Side-chain replacements in a minibinder against an S1 motif domain-containing protein

A histidine, able both to stack against rings and to form hydrogen bonds, sits beside a lysine on a helical surface of the target, an S1 motif domain-containing protein from Bacteroidota. A helical minibinder of 76 residues is modelled against this surface. All structures and binding outcomes here are predictions, with no measurements behind them.

Target sequence: MDLKVGDKVDLIVVRQTALGFTVLIDEEFEGILYLNELYQKIEEGQKLVGYIKKIRDDEKIDVSLQAIGFKHTIVKNEITILNALRNNNGELALHDKSNPDDIKYQLGMSKKAFKSAIGGLYRQKLITITNEGITLGGQQ

Starting binder sequence: QDPEDALYEALSSGAIYAIVRAKSLEELRAILATLREIAEELEEAGEASEEIRELVELLIEIVREFIREEEERERQ

Structure prediction before any mutation:
Amino acid sequence: MDLKVGDKVDLIVVRQTALGFTVLIDEEFEGILYLNELYQKIEEGQKLVGYIKKIRDDEKIDVSLQAIGFKHTIVKNEITILNALRNNNGELALHDKSNPDDIKYQLGMSKKAFKSAIGGLYRQKLITITNEGITLGGQQ
Amino acid sequence: QDPEDALYEALSSGAIYAIVRAKSLEELRAILATLREIAEELEEAGEASEEIRELVELLIEIVREFIREEEERERQ
Repeated sequence: MDLKVGDKVDLIVVRQTALGFTVLIDEEFEGILYLNELYQKIEEGQKLVGYIKKIRDDEKIDVSLQAIGFKHTIVKNEITILNALRNNNGELALHDKSNPDDIKYQLGMSKKAFKSAIGGLYRQKLITITNEGITLGGQQ
Repeated sequence: QDPEDALYEALSSGAIYAIVRAKSLEELRAILATLREIAEELEEAGEASEEIRELVELLIEIVREFIREEEERERQ
């Protein structure tokens, strides 16, 4: 098998499963794209660019839509946002509709990265999100 | 859910939670010491994925930066 972890590959979505989607990798290999890594709607037959995440001992292949190391970038961005909140009395006047230039100026990240990071913090119940901004603290 | 993803999430969220709640240099240094112990345990076990090891190293570097920032603030 010529595939290696981190390789950029072409994916065709074959069918939905309970854990995500079965995909065809480079028109040759079968793989699994998990639901918990999905940030967009996925349809059967859709062509995507993906990355080899893991080749299991039984040769099953896990893929991701994100380049290797993306999870670490999300964690770093989450901590950057939390530190900014701490330094500003637990509040930031930034939200998912904020101007990308404001996000870049204040946090040094893209709007896409910001939206991914606040989504993660929200799922971890570490922030609340309103139309006015984000606030440090759990959902009650 | 993939068990390794669950471990990743548990480690990252646990460390983030501890860092956010730390109120002193002493608490930050305790967090750093705990992270270093975890790193040693992962190395001794030899079974942790490269992804998990990289996460722990990232968290260590972040806490060290927070400690440096707090030390600088206290010198003023």

Each mutant is made from, and compared with, the template, meaning the best design so far.

The first mutant changes valine 20 to isoleucine in the binder's first helix, where valine rests against target Leu82. The replacement seems to hurt predicted binding and is dropped. No reliable pose emerges, but the site may lack room for an extra methyl group.

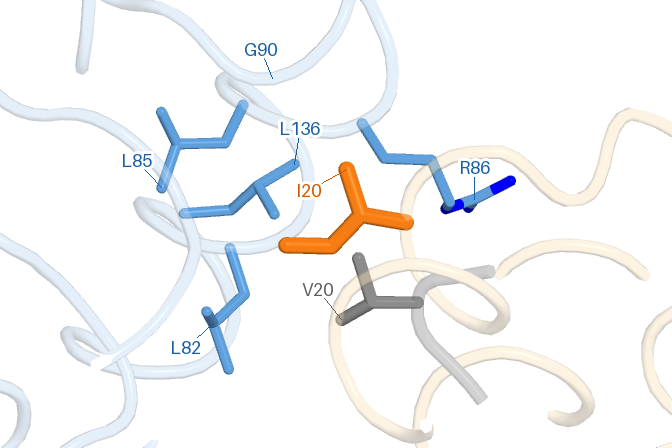
Valine 20 to isoleucine, with the old side chain gray, the new one orange, and target Leu82, Leu85, Arg86, Gly90 and Leu136 blue. In every panel, a dashed line is a polar contact in that particular model; only those that persist from model to model count as bonds in the text.

Aspartate 5 to asparagine neutralizes a first-helix residue that forms salt bridges with target Lys53 and Lys71 but lies near the like-charged Glu37. Placed in the template, it seems inconsequential for predicted binding and is not kept. Asn5 hydrogen-bonds to target Lys71, and lost attraction may roughly balance relieved repulsion.

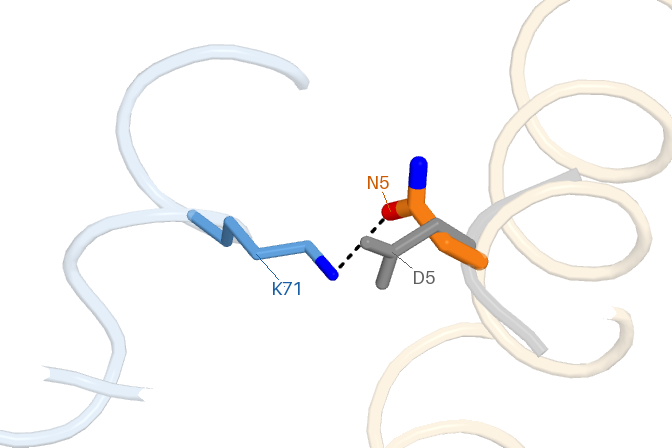
Aspartate 5 to asparagine beside target Lys71, with the old binder laid onto the new pose.

Tyrosine 8 to glutamate replaces a first-helix ring that lies against target Lys71, His72 and Val75 and hydrogen-bonds to the side chain and backbone of His72. Relative to the template, the mutant is predicted to bind worse, so tyrosine stays. Its placement is uncertain; glutamate probably cannot cover the surface the ring does.

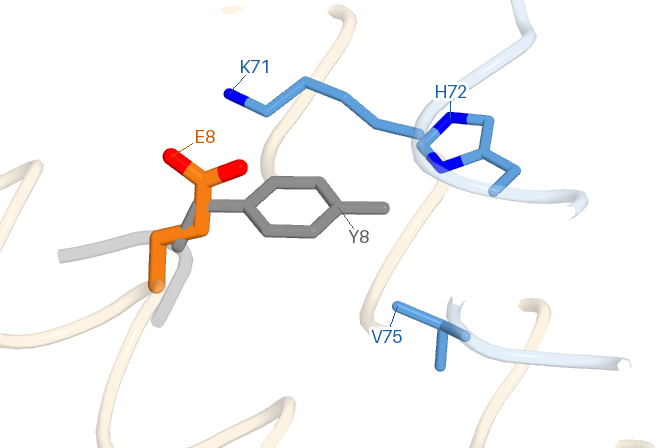
Tyrosine 8 to glutamate, overlaid on the template's pose with target Lys71, His72 and Val75.

Tyrosine 8 to threonine puts a short, neutral side chain in place of the same ring at target His72. It seems to weaken modelled binding and is discarded. No dependable pose results, which suggests that a hydroxyl is insufficient without the ring's reach and area.

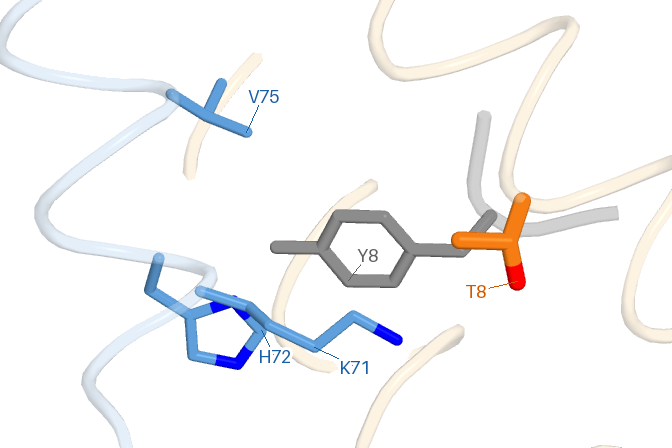
Tyrosine 8 to threonine, overlaid on the template's pose with target Lys71, His72 and Val75.

In the binder's third helix, leucine 55 to phenylalanine enlarges a residue that touches target Val75. In the template this seems unfavorable to predicted binding, and leucine remains. The complex cannot be modelled with confidence; a rigid ring may be too bulky here despite being hydrophobic.

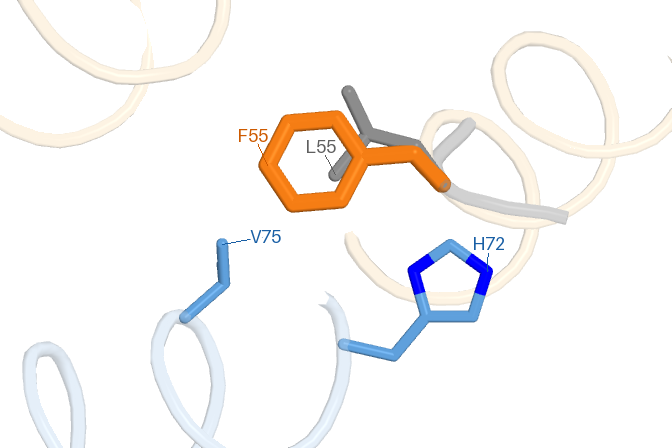
Leucine 55 to phenylalanine, overlaid on the template's pose with target His72 and Val75.

Serine 13 to arginine lengthens a first-helix residue that only grazes target Gln124. The mutant is expected to bind better than the template and takes its place. Arg13 also just brushes Gln124. Binder Asp2 and Asp5 no longer lie near the like charges of target Asp62 and Glu37, and Asp5 loses its salt bridge to target Lys53. The asparagine mutant sheds these same contacts without benefit, so they do not readily explain the gain.

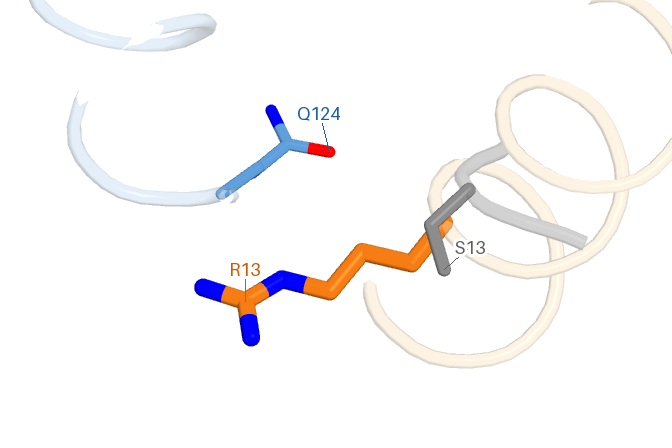
Serine 13 to arginine beside target Gln124.

Tyrosine 8 to glutamate is now made alongside Arg13. Here the tyrosine contacts target Lys71, His72 and Val75, hydrogen-bonding to the Lys71 and His72 backbone and to the histidine ring. The replacement seems to hurt predicted binding greatly and is rejected. Again no trustworthy pose appears, plausibly because ring packing and well-placed hydrogen bonds are lost together.

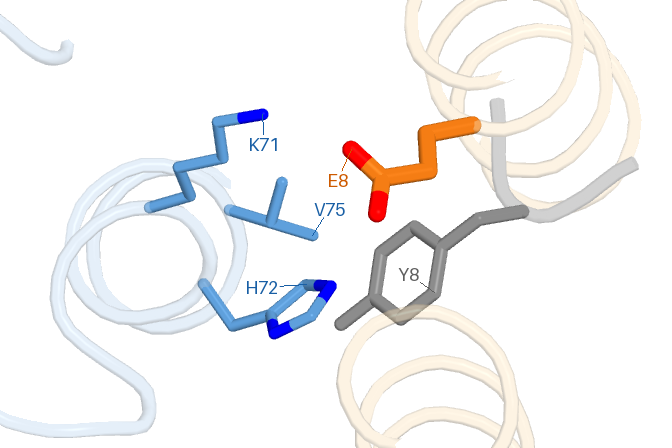
Tyrosine 8 to glutamate with target Lys71, His72 and Val75.

Leucine 58 to serine shortens a third-helix residue lying against target His72 and Lys76. It seems strongly unfavorable to computed binding, and the template stands. The mutant has no well-defined placement. Serine is presumably too small and polar to cover the histidine ring and the lysine's hydrocarbon stem.

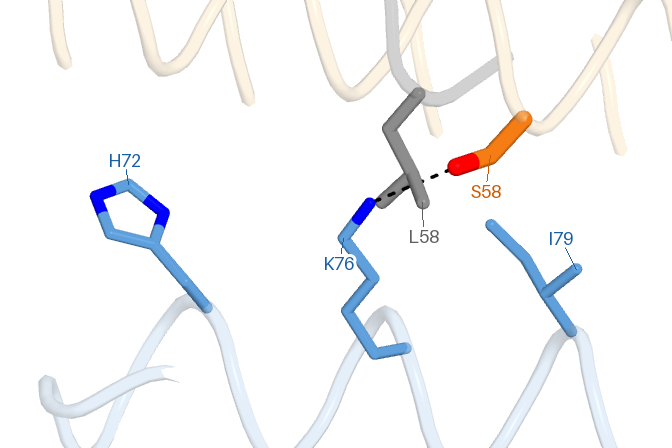
Leucine 58 to serine with target His72, Lys76 and Ile79.

Tyrosine 8 to aspartate exchanges the ring on target Lys71, His72 and Val75 for a short acid. Relative to the template, this mutant is predicted to bind far worse and is set aside. No reliable pose is found; a negative charge near Lys71 apparently cannot substitute for the ring.

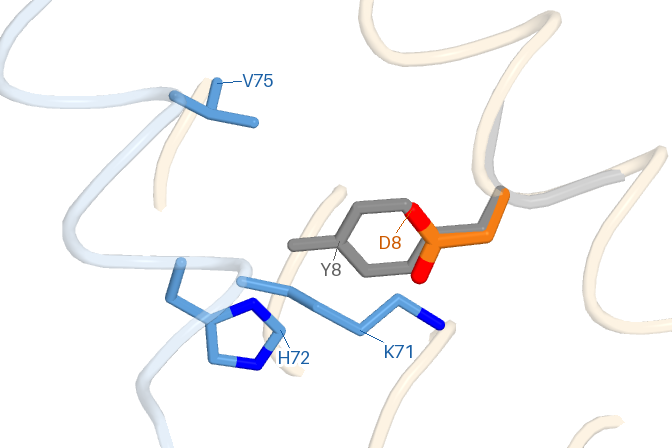
Tyrosine 8 to aspartate, overlaid on the template's pose with target Lys71, His72 and Val75.

Leucine 58 to lysine brings a positive charge to the position touching target His72 and Lys76. It seems to hurt modelled binding, so leucine is retained. The binder adopts a different pose, with Lys58 forming a salt bridge to target Glu78 and both touching and hydrogen-bonding to target Gln124. The charge may be poorly tolerated beside Lys76, and the new polar contacts apparently do not compensate.

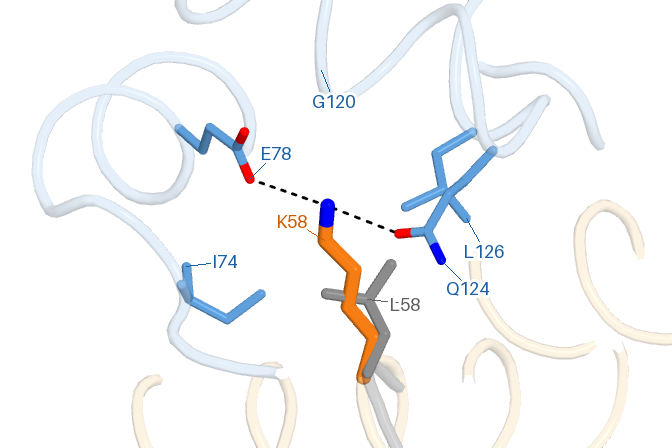
Leucine 58 to lysine with target Ile74, Glu78, Gly120, Gln124 and Leu126, the old binder laid onto the new pose.

Farther along the third helix, phenylalanine 66 to histidine alters a ring resting on target Ile79 and Asn83. Placed in the template, it seems unfavorable to predicted binding and is not adopted. His66 hydrogen-bonds to Asn83 but loses the packing. Hydrogen bonds from binder Tyr8 to the target Lys71 backbone and from binder Arg73 to target Asn87 also disappear. A polar ring probably suits the neighborhood of Ile79 poorly.

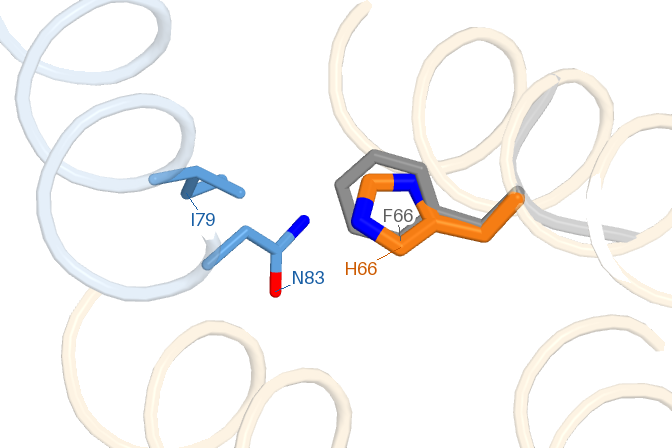
Phenylalanine 66 to histidine with target Ile79 and Asn83, the old binder laid onto the new pose.

Phenylalanine 66 to methionine swaps the same ring on target Ile79 and Asn83 for a flexible, nonpolar chain. This mutant is predicted to bind better and becomes the template. Met66 only lightly touches target Asn83 and Arg86, and the backbone of binder Ile19 loses its hydrogen bond to Arg86. The contacts do not explain the improvement, though methionine may fit more easily while staying hydrophobic.

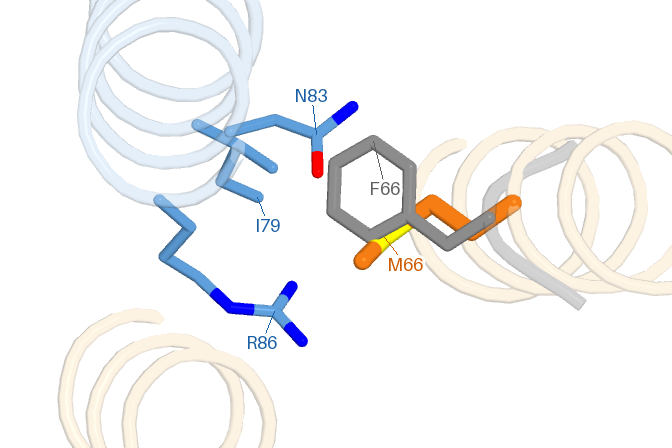
Phenylalanine 66 to methionine with target Ile79, Asn83 and Arg86.

Tyrosine 8 to methionine removes the side chain that packs against and hydrogen-bonds to target Lys71 and His72. It seems to hurt computed binding severely and is dropped. Met8 scarcely reaches His72. Binder Leu55 and the backbone of binder Glu51 gain contact with that histidine, while binder Glu54 loses its packing and hydrogen bond there. Hydrophobicity alone appears insufficient at position 8.

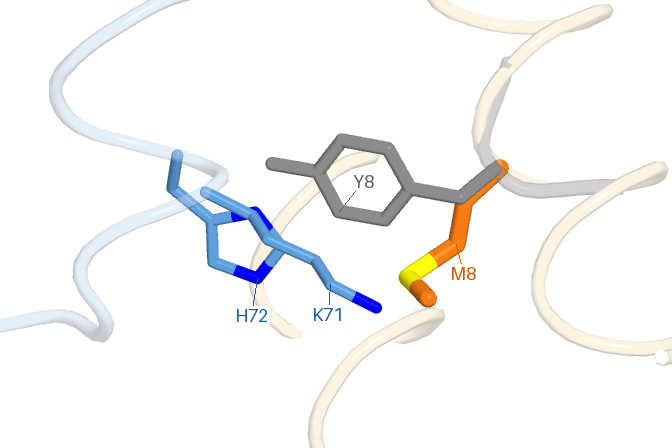
Tyrosine 8 to methionine with target Lys71 and His72, the old binder laid onto the new pose.

Valine 20 to alanine trims the side chain resting on target Leu82. In the template it seems favorable to predicted binding, and it is carried forward. Ala20 touches both Leu82 and target Leu126. The binder's Arg13 backbone now hydrogen-bonds to target Gln124, its Ile16 meets target Glu78 and its Leu55 meets target Val75, although its Leu58 leaves target Lys76. Together with the isoleucine result, this suggests that a smaller residue lets the first helix settle closer.

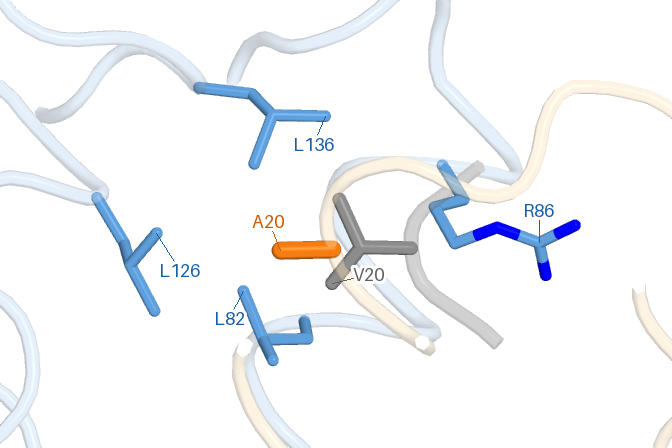
Valine 20 to alanine with target Leu82, Arg86, Leu126 and Leu136.

Isoleucine 52 to valine shortens a third-helix residue with no persistent target contact. The mutant is expected to bind about as well as the template, which is retained. Val52 likewise makes no lasting contact, probably explaining the indifference.

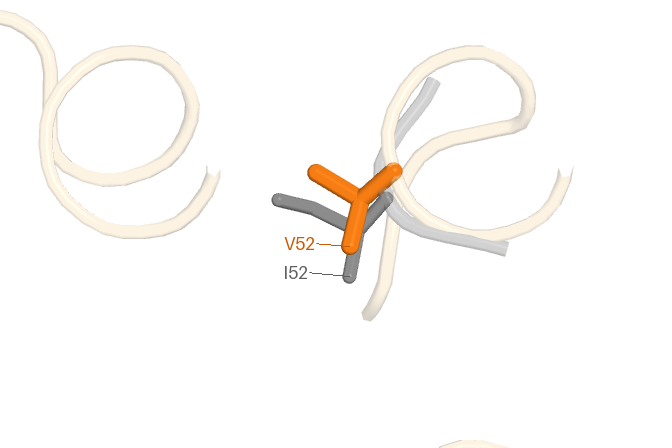
Isoleucine 52 to valine, with no target residue near enough to draw.

Glutamate 9 to asparagine removes a charge from a first-helix position that does not steadily engage the target. It seems not to matter for predicted binding and is not kept. Asn9 also stays out of the interface, and the renewed contact of binder Tyr8 with target Val75 apparently adds little.

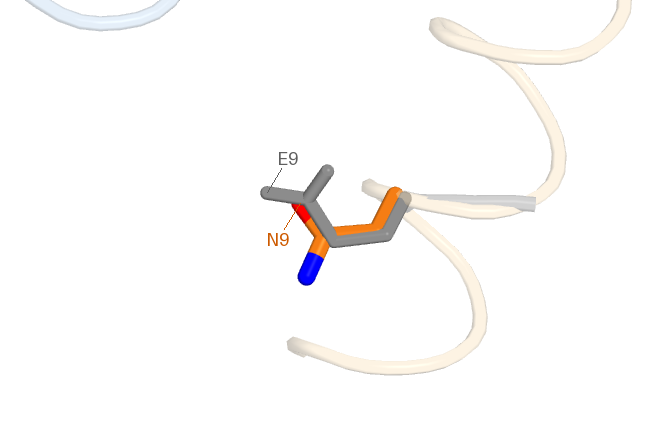
Glutamate 9 to asparagine, with no target residue near enough to draw.

The best design overall combines serine 13 to arginine, valine 20 to alanine and phenylalanine 66 to methionine. It is predicted to bind far better than the starting binder, and its interface is modelled with confidence.

Final binder sequence: QDPEDALYEALSRGAIYAIARAKSLEELRAILATLREIAEELEEAGEASEEIRELVELLIEIVREMIREEEERERQ

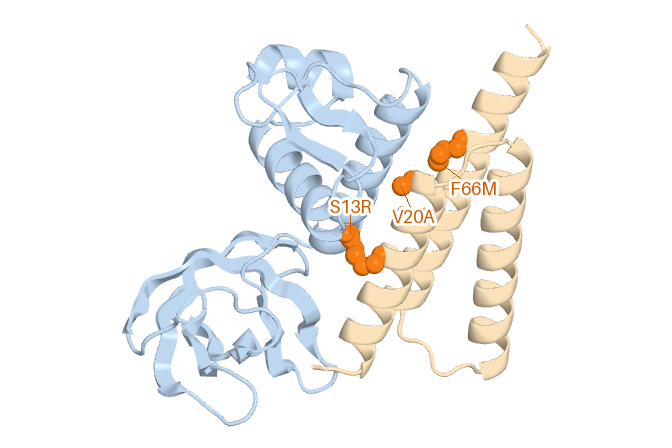
The final complex, with the target pale blue, the binder pale orange and the side chains that differ from the start as orange spheres.

The predictions favor a binder that surrounds target His72 with a tyrosine at position 8, supplying both a ring and hydrogen bonds, and a leucine at 58. Along the target helix they favor leucine over phenylalanine at binder position 55, facing Val75, a small alanine at 20, facing Leu82 and Leu126, and a flexible, nonpolar methionine at 66, facing Asn83 and Arg86. Arginine is preferred to serine at 13, for unclear reasons. In the final model, binder Ile16, Ile19 and Ile62 cover target Ile79, while binder Glu51, Glu54, Glu69 and Arg73 make polar contacts with target Lys71, His72, Asn83 and Asn87, respectively, though no mutant tests these binder positions.

The replacements tried at binder positions 5, 9 and 52 make little predicted difference. The predictions disfavor acidic, short or flexible substitutes for Tyr8, added bulk at 20 or 55, a small polar or positively charged residue at 58, and a polar ring at 66.